The target is a bacterial MarR family transcriptional regulator.

Target sequence: MIKIKRIYESSGDGDGYRILVDRLWPRGISKGSAHIDVWMKEVAPSADLRKWFNHETEKWEEFTRLYTRELTENKPMLLDIKKLEKEHKTVTLLYGAKDTEHNQAQVLLKVLEKI

Starting nanobody sequence: EVQLLESGGGLVQAGDSLRLSCAASGRTDSIATYGWFRQAPGKEREFVAAITLGLDETYYADSVKGRFTISRDNAKNTVYLQMNSLKPEDTAIYYCAAANYVILRGPPRPSLYSYWGQGTQVTVSS

All structures and effects described here come from computing and comparing predicted interfaces, not from measurement.

The first variant carries Y101T in the binder's CDR3 (numbering is sequential along each chain). Tyr101 lies against the target's Val38, Met40, Met77 and Asp80, and hydrogen-bonds to Asp80. Given this mutation, predicted binding drops sharply, and the starting design is kept. The variant cannot be placed on the target with confidence. Threonine is probably too small to cover the largely hydrophobic patch beneath the ring.

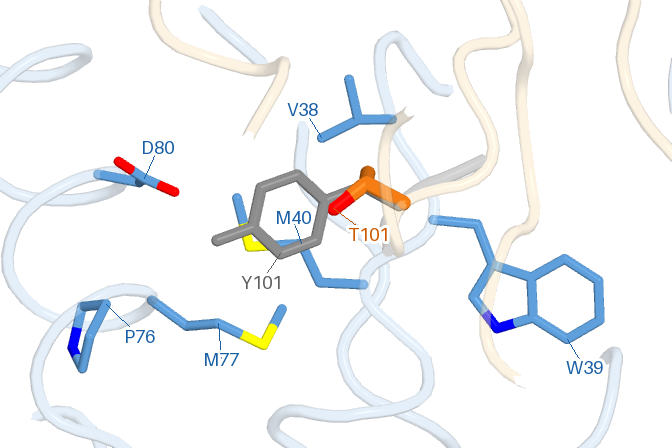
Y101T near target Val38, Met40, Met77 and Asp80, with the old side chain gray, the new one orange and target residues blue. Only one of the repeated predictions is pictured each time, with dashes for its possible hydrogen bonds; the text counts only contacts that most of the models share.

The next variant combines L55D in CDR2 with R105E in CDR3. Leu55 rests on the target's Lys31, while Arg105 holds the target's Asp37 through a salt bridge and a backbone hydrogen bond. For predicted binding, the pair is detrimental. No reliable complex emerges. Glutamate may be repelled by Asp37, but the loss of the hydrophobic leucine could matter too.

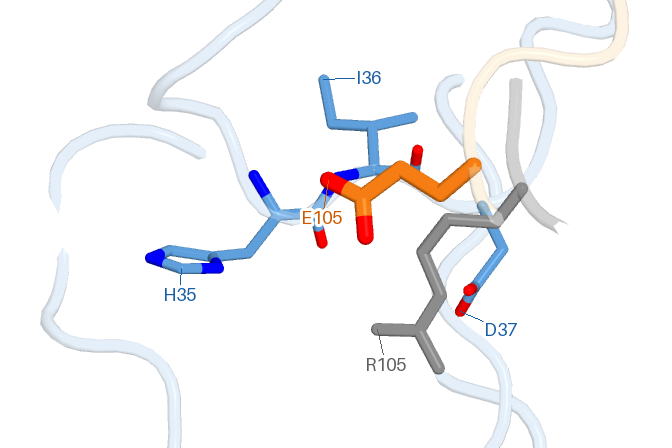
R105E beside target His35, Ile36 and Asp37.

E57N removes the charge from a CDR2 glutamate that only grazes the target's Lys31. Modelled binding under this mutation is preserved, and the starting design stays. Asn57 makes no lasting contact, which suggests that the glutamate contributes little in this design.

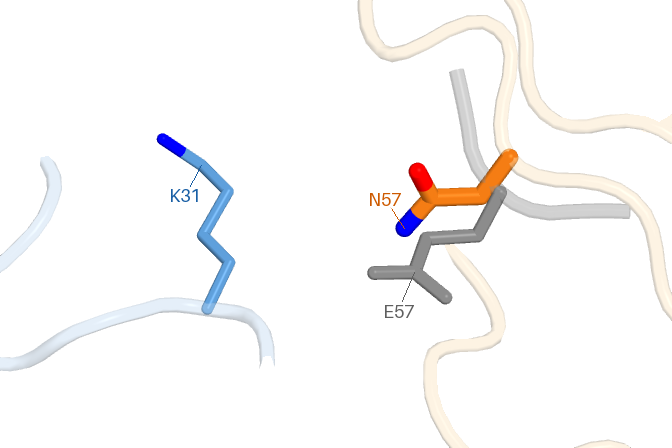
E57N beside target Lys31.

L55N and I103E make two hydrophobic binder residues polar. Leu55 leans on the target's Lys31, and Ile103 in CDR3 brushes its Asp37 and Val38. This variant is predicted to bind less strongly than the best design so far. Its placement is too uncertain to show contacts. A new negative charge near Asp37 may be unfavorable, as may a polar residue at position 55, and the two effects cannot be separated.

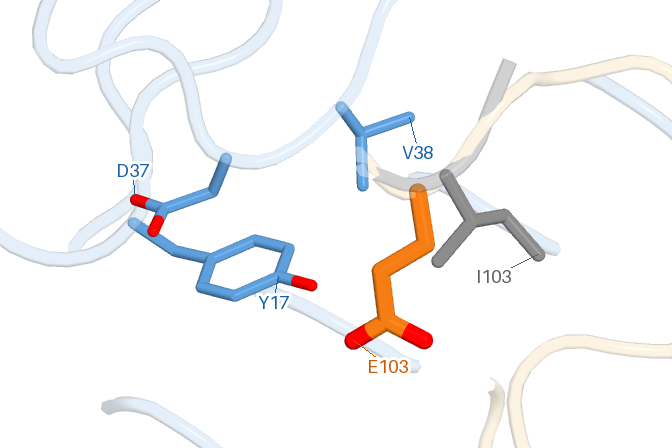
I103E near target Tyr17, Asp37 and Val38.

Y101N puts a small amide in place of the ring that covers the target's Val38, Met40, Met77 and Asp80. Computed binding drops, and the binder finds no dependable position. Asparagine can form hydrogen bonds, but it presumably cannot replace the broad nonpolar face of tyrosine.

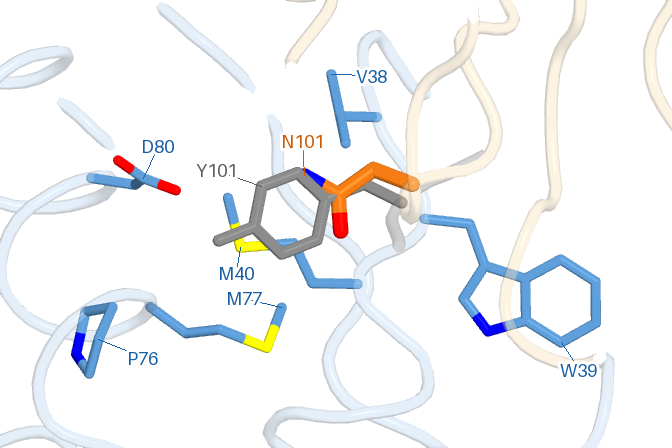
Y101N near target Val38, Met40, Met77 and Asp80.

Y101I offers the same target patch a branched, hydrophobic side chain. This mutation is predicted to be detrimental to binding, again without a trustworthy model of the complex. Hydrophobicity alone seems insufficient here, and the reach and flat shape of the ring probably count.

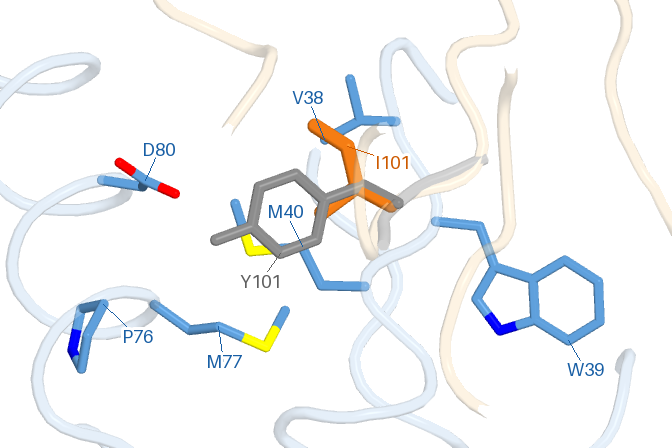
Y101I near target Val38, Met40, Met77 and Asp80.

L104A and R109K both alter CDR3. Leu104 touches the target's Trp25 and Ile36 and shares a backbone hydrogen bond with its Asp37, while Arg109 forms a salt bridge with its Glu87. Predicted binding is preserved, and neither mutation is adopted. Ala104 loses Trp25 but keeps Ile36 and the backbone bond, and Lys109 only skims the target's Glu87 and His88. The backbone bond, which needs no large side chain, may be the main contribution of position 104.

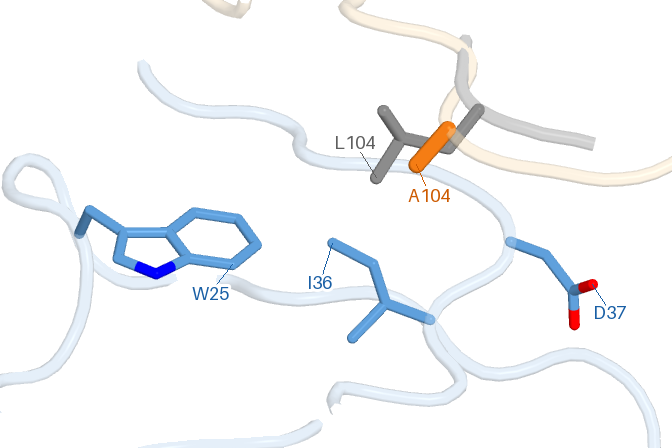
L104A beside target Trp25, Ile36 and Asp37.

E57G and N100D change two residues at the rim, where Glu57 lightly touches the target's Lys31 and Asn100 in CDR3 just reaches its Glu42. The variant is expected to bind about as strongly as the best design so far, which remains the starting one. Gly57 still grazes Lys31, and Asp100 has no stable partner. Elsewhere, Leu55 gains contact with the target's Trp39 and Arg105 loses its salt bridge to Asp37, changes that may offset each other.

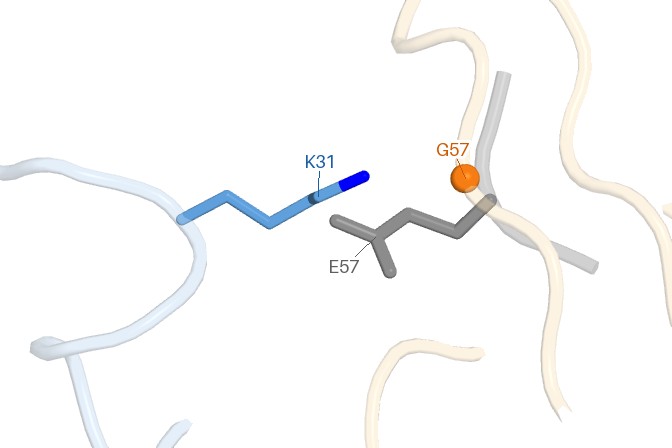
E57G beside target Lys31.

Y101L and L104N replace the tyrosine on the target's Val38, Met40, Met77 and Asp80 and the leucine on its Trp25 and Ile36. Given both, modelled binding falls steeply, and no reliable arrangement is found. The earlier mutations at position 101 make the missing ring a likely cause, although a polar asparagine beside Trp25 and Ile36 may add to the cost.

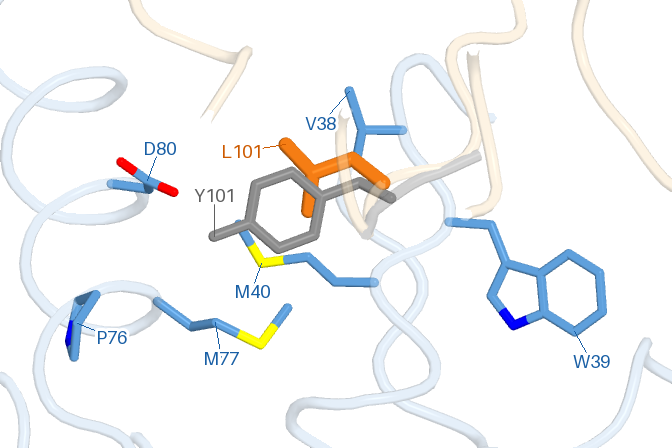
Y101L near target Val38, Met40, Met77 and Asp80.

V102L lengthens a CDR3 residue that sits against the target's Trp39 and hydrogen-bonds to it, backbone to backbone. For predicted binding, V102L is beneficial, and this becomes the best design so far. Leu102 keeps both interactions and also reaches the target's Lys41. The binder's Ser111 gains a backbone hydrogen bond to target Lys83, and its Ser114 a hydrogen bond to target Asp80. Meanwhile, Tyr101 gives up its own bond to Asp80 and its contact with Met77. The gain may reflect a resettling of the loop more than any single contact.

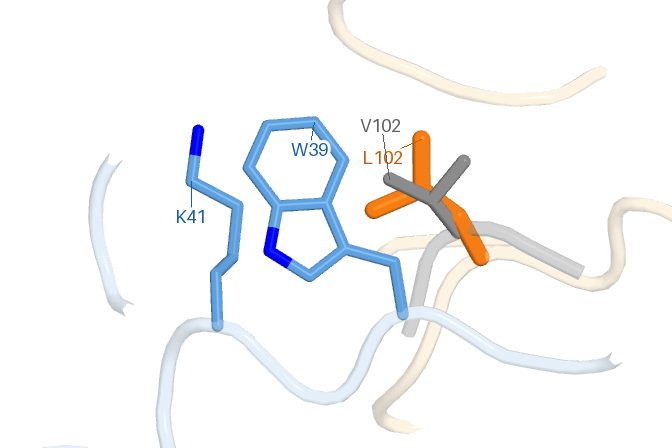
V102L beside target Trp39 and Lys41.

L102T swaps the new leucine, which lies on the target's Trp39 and Lys41, for a smaller and more polar residue. Computed binding under L102T is preserved, and leucine is retained. Thr102 keeps only the backbone bond to Trp39, so side-chain packing here appears dispensable. The contacts do not explain why threonine matches leucine when the similarly shaped valine does not.

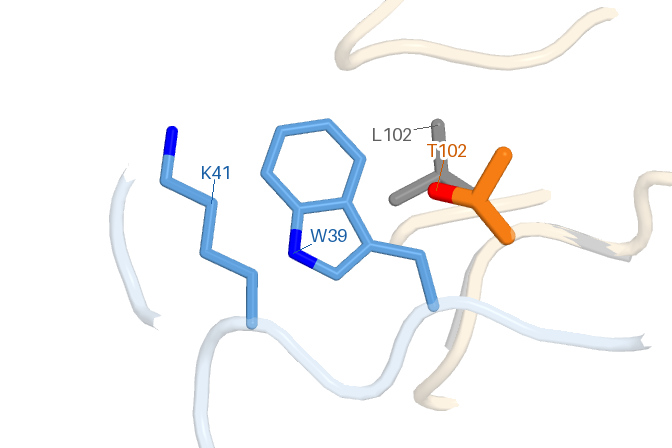
L102T beside target Trp39 and Lys41.

R27K and S111T are tried together. Arg27 in CDR1 has no lasting contact, whereas Ser111 in CDR3 has the backbone bond to the target's Lys83 and a hydrogen bond to its Glu87. The variant is predicted to bind less strongly than the best design so far. Lys27 stays unengaged, and Thr111 rests on Lys83 without either bond. Ser114 also loses its bond to the target's Asp80, as Tyr101 regains that bond and its Met77 contact. The added methyl group may disturb this polar network, though neither mutation is tested alone.

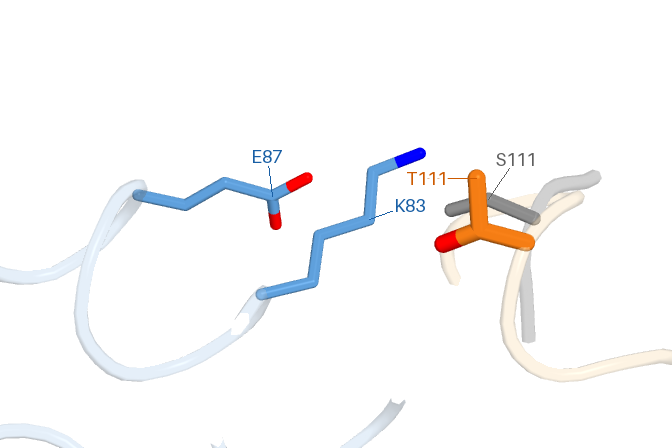
S111T near target Lys83 and Glu87, with the old binder laid onto the new pose.

N100Y places a large ring where the binder's Asn100 now meets the target's Met77. Given this mutation, predicted binding drops. Tyr100 leaves Met77 and only brushes the target's Glu42. Tyr101 recovers Met77 and its bond to Asp80, and Arg109 gains contact with target His88, but Ser111 and Ser114 lose their bonds to Lys83 and Asp80. As in the previous variant, the loop may be shifting out of an arrangement that suits the two serines.

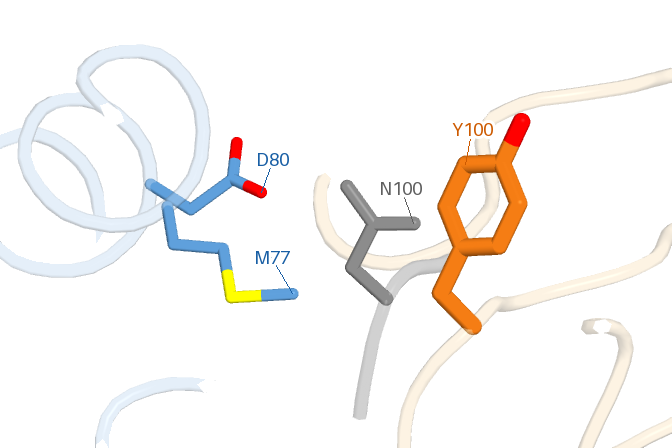
N100Y near target Met77 and Asp80.

I31T and L102T alter a CDR1 isoleucine with no persistent target contact and the leucine on the target's Trp39 and Lys41. For modelled binding, the combination is neutral, and it is not carried forward. Thr31 finds no steady partner, and Thr102 again keeps just the backbone bond to Trp39, supporting the idea that this bond matters more than the packing.

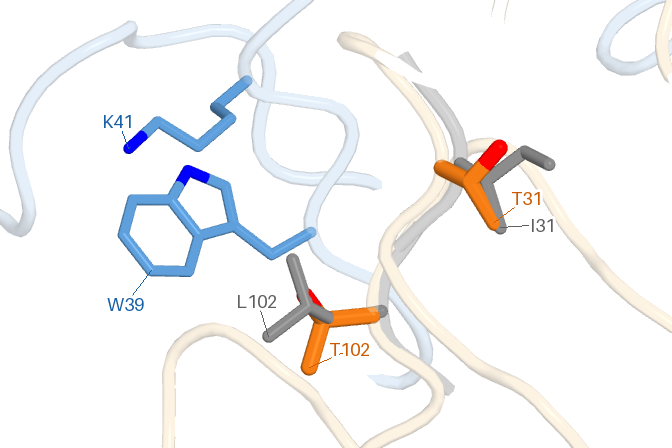
L102T and I31T, with target Trp39 and Lys41.

S30R and L55F enlarge two side chains. Ser30 in CDR1 lies against the target's Glu42, and Leu55 by now only skims its Lys31. Predicted binding under this pair is improved, and both join V102L in the best design so far. Arg30 touches Glu42 and hydrogen-bonds to the target's Asn74, while Phe55 spreads over its Trp25, Lys31 and Trp39. Leu102 loses contact with Lys41. An aromatic ring plausibly suits two tryptophans and the hydrocarbon stem of a lysine, and arginine can reach polar partners that serine cannot, so either or both may be responsible.

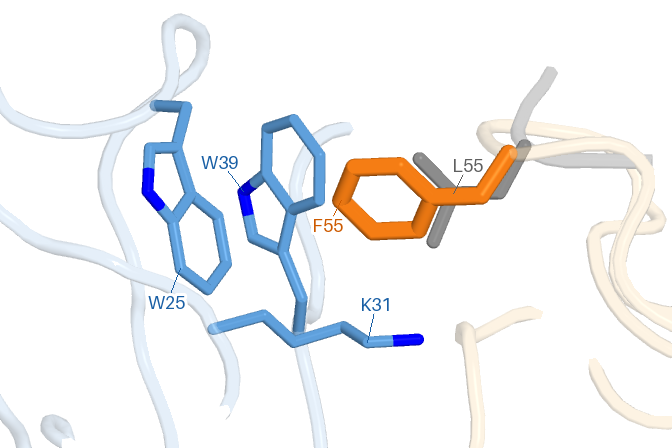
L55F among target Trp25, Lys31 and Trp39.

I31T returns, now with T52I in CDR2. Neither Ile31 nor Thr52 is in steady contact with the target. The variant is predicted to bind more strongly than the best design so far, and both mutations are kept. The new residues make no lasting contact either, although Leu102 regains the target's Lys41. Direct contacts do not account for the gain, which may come from a change in how the loops are supported.

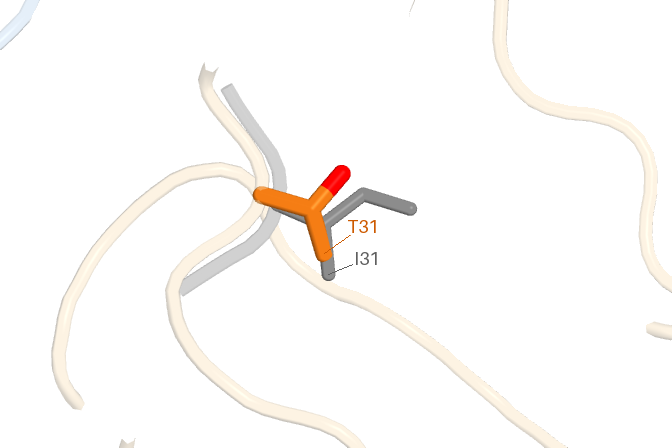
I31T, with no target residue close enough to be drawn.

Y101F and S114G each remove a hydroxyl group from CDR3. Tyr101 covers the target's Val38, Met40 and Asp80, and Ser114 hydrogen-bonds to Asp80. With these mutations, computed binding drops. Phe101 keeps the ring's contacts, but Gly114 no longer engages the target, and Asn100 slips off the target's Met77. Losing the serine's bond is a plausible cause, though a role for the tyrosine hydroxyl cannot be excluded.

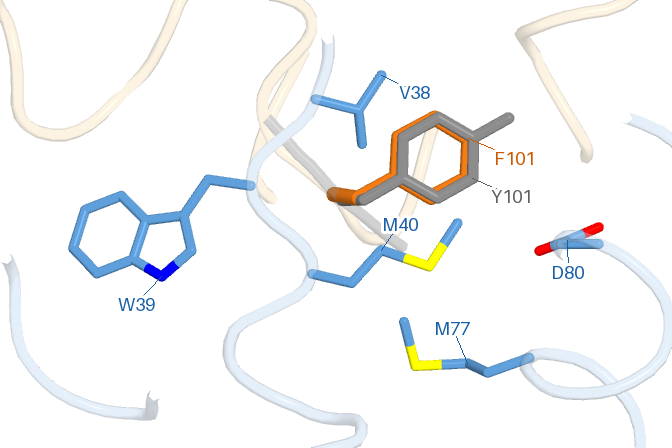
Y101F near target Val38, Met40, Met77 and Asp80.

The best design overall carries S30R, I31T, T52I, L55F and V102L. Its interface is modelled with confidence, and it is predicted to bind far better than the starting nanobody.

Final sequence: EVQLLESGGGLVQAGDSLRLSCAASGRTDRTATYGWFRQAPGKEREFVAAIILGFDETYYADSVKGRFTISRDNAKNTVYLQMNSLKPEDTAIYYCAAANYLILRGPPRPSLYSYWGQGTQVTVSS

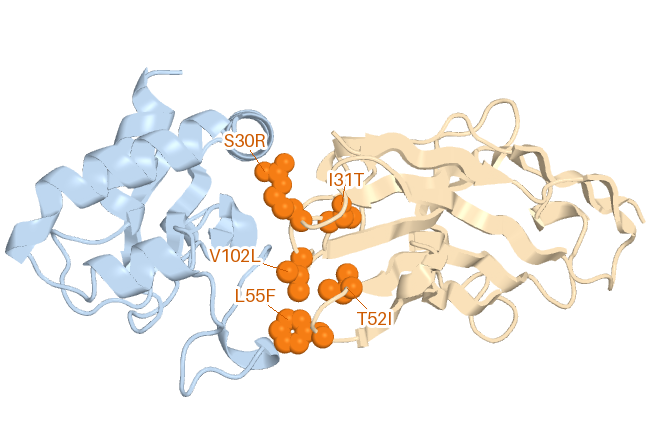
The final complex, with the target pale blue, the binder pale orange and the side chains that differ from the start as orange spheres.

Against this target, the predictions favor a CDR3 that pairs its backbone with the target's Trp39 and Asp37 through positions 102 and 104, where smaller side chains are tolerated. They favor tyrosine at binder position 101, over the target's Val38, Met40 and Asp80, and serines at 111 and 114 to hydrogen-bond with the helix bearing Asp80, Lys83 and Glu87. The binder's Arg105 and Arg109 complement the target's acidic Asp37 and Glu87, though each salt bridge is lost in one variant without a net cost.

Outside CDR3, the favored binder pairs an aromatic residue at 55, against the target's Trp25, Lys31 and Trp39, with arginine at 30, near its Glu42 and Asn74. The binder's Thr31 and Ile52, taken together, seem to help indirectly. The predictions argue against small or aliphatic residues at 101 and a bulky ring at 100. Less certainly, because the evidence comes from paired mutations, they also disfavor acidic residues at 103 or 105, polar ones at 55, and replacing Ser111 or Ser114.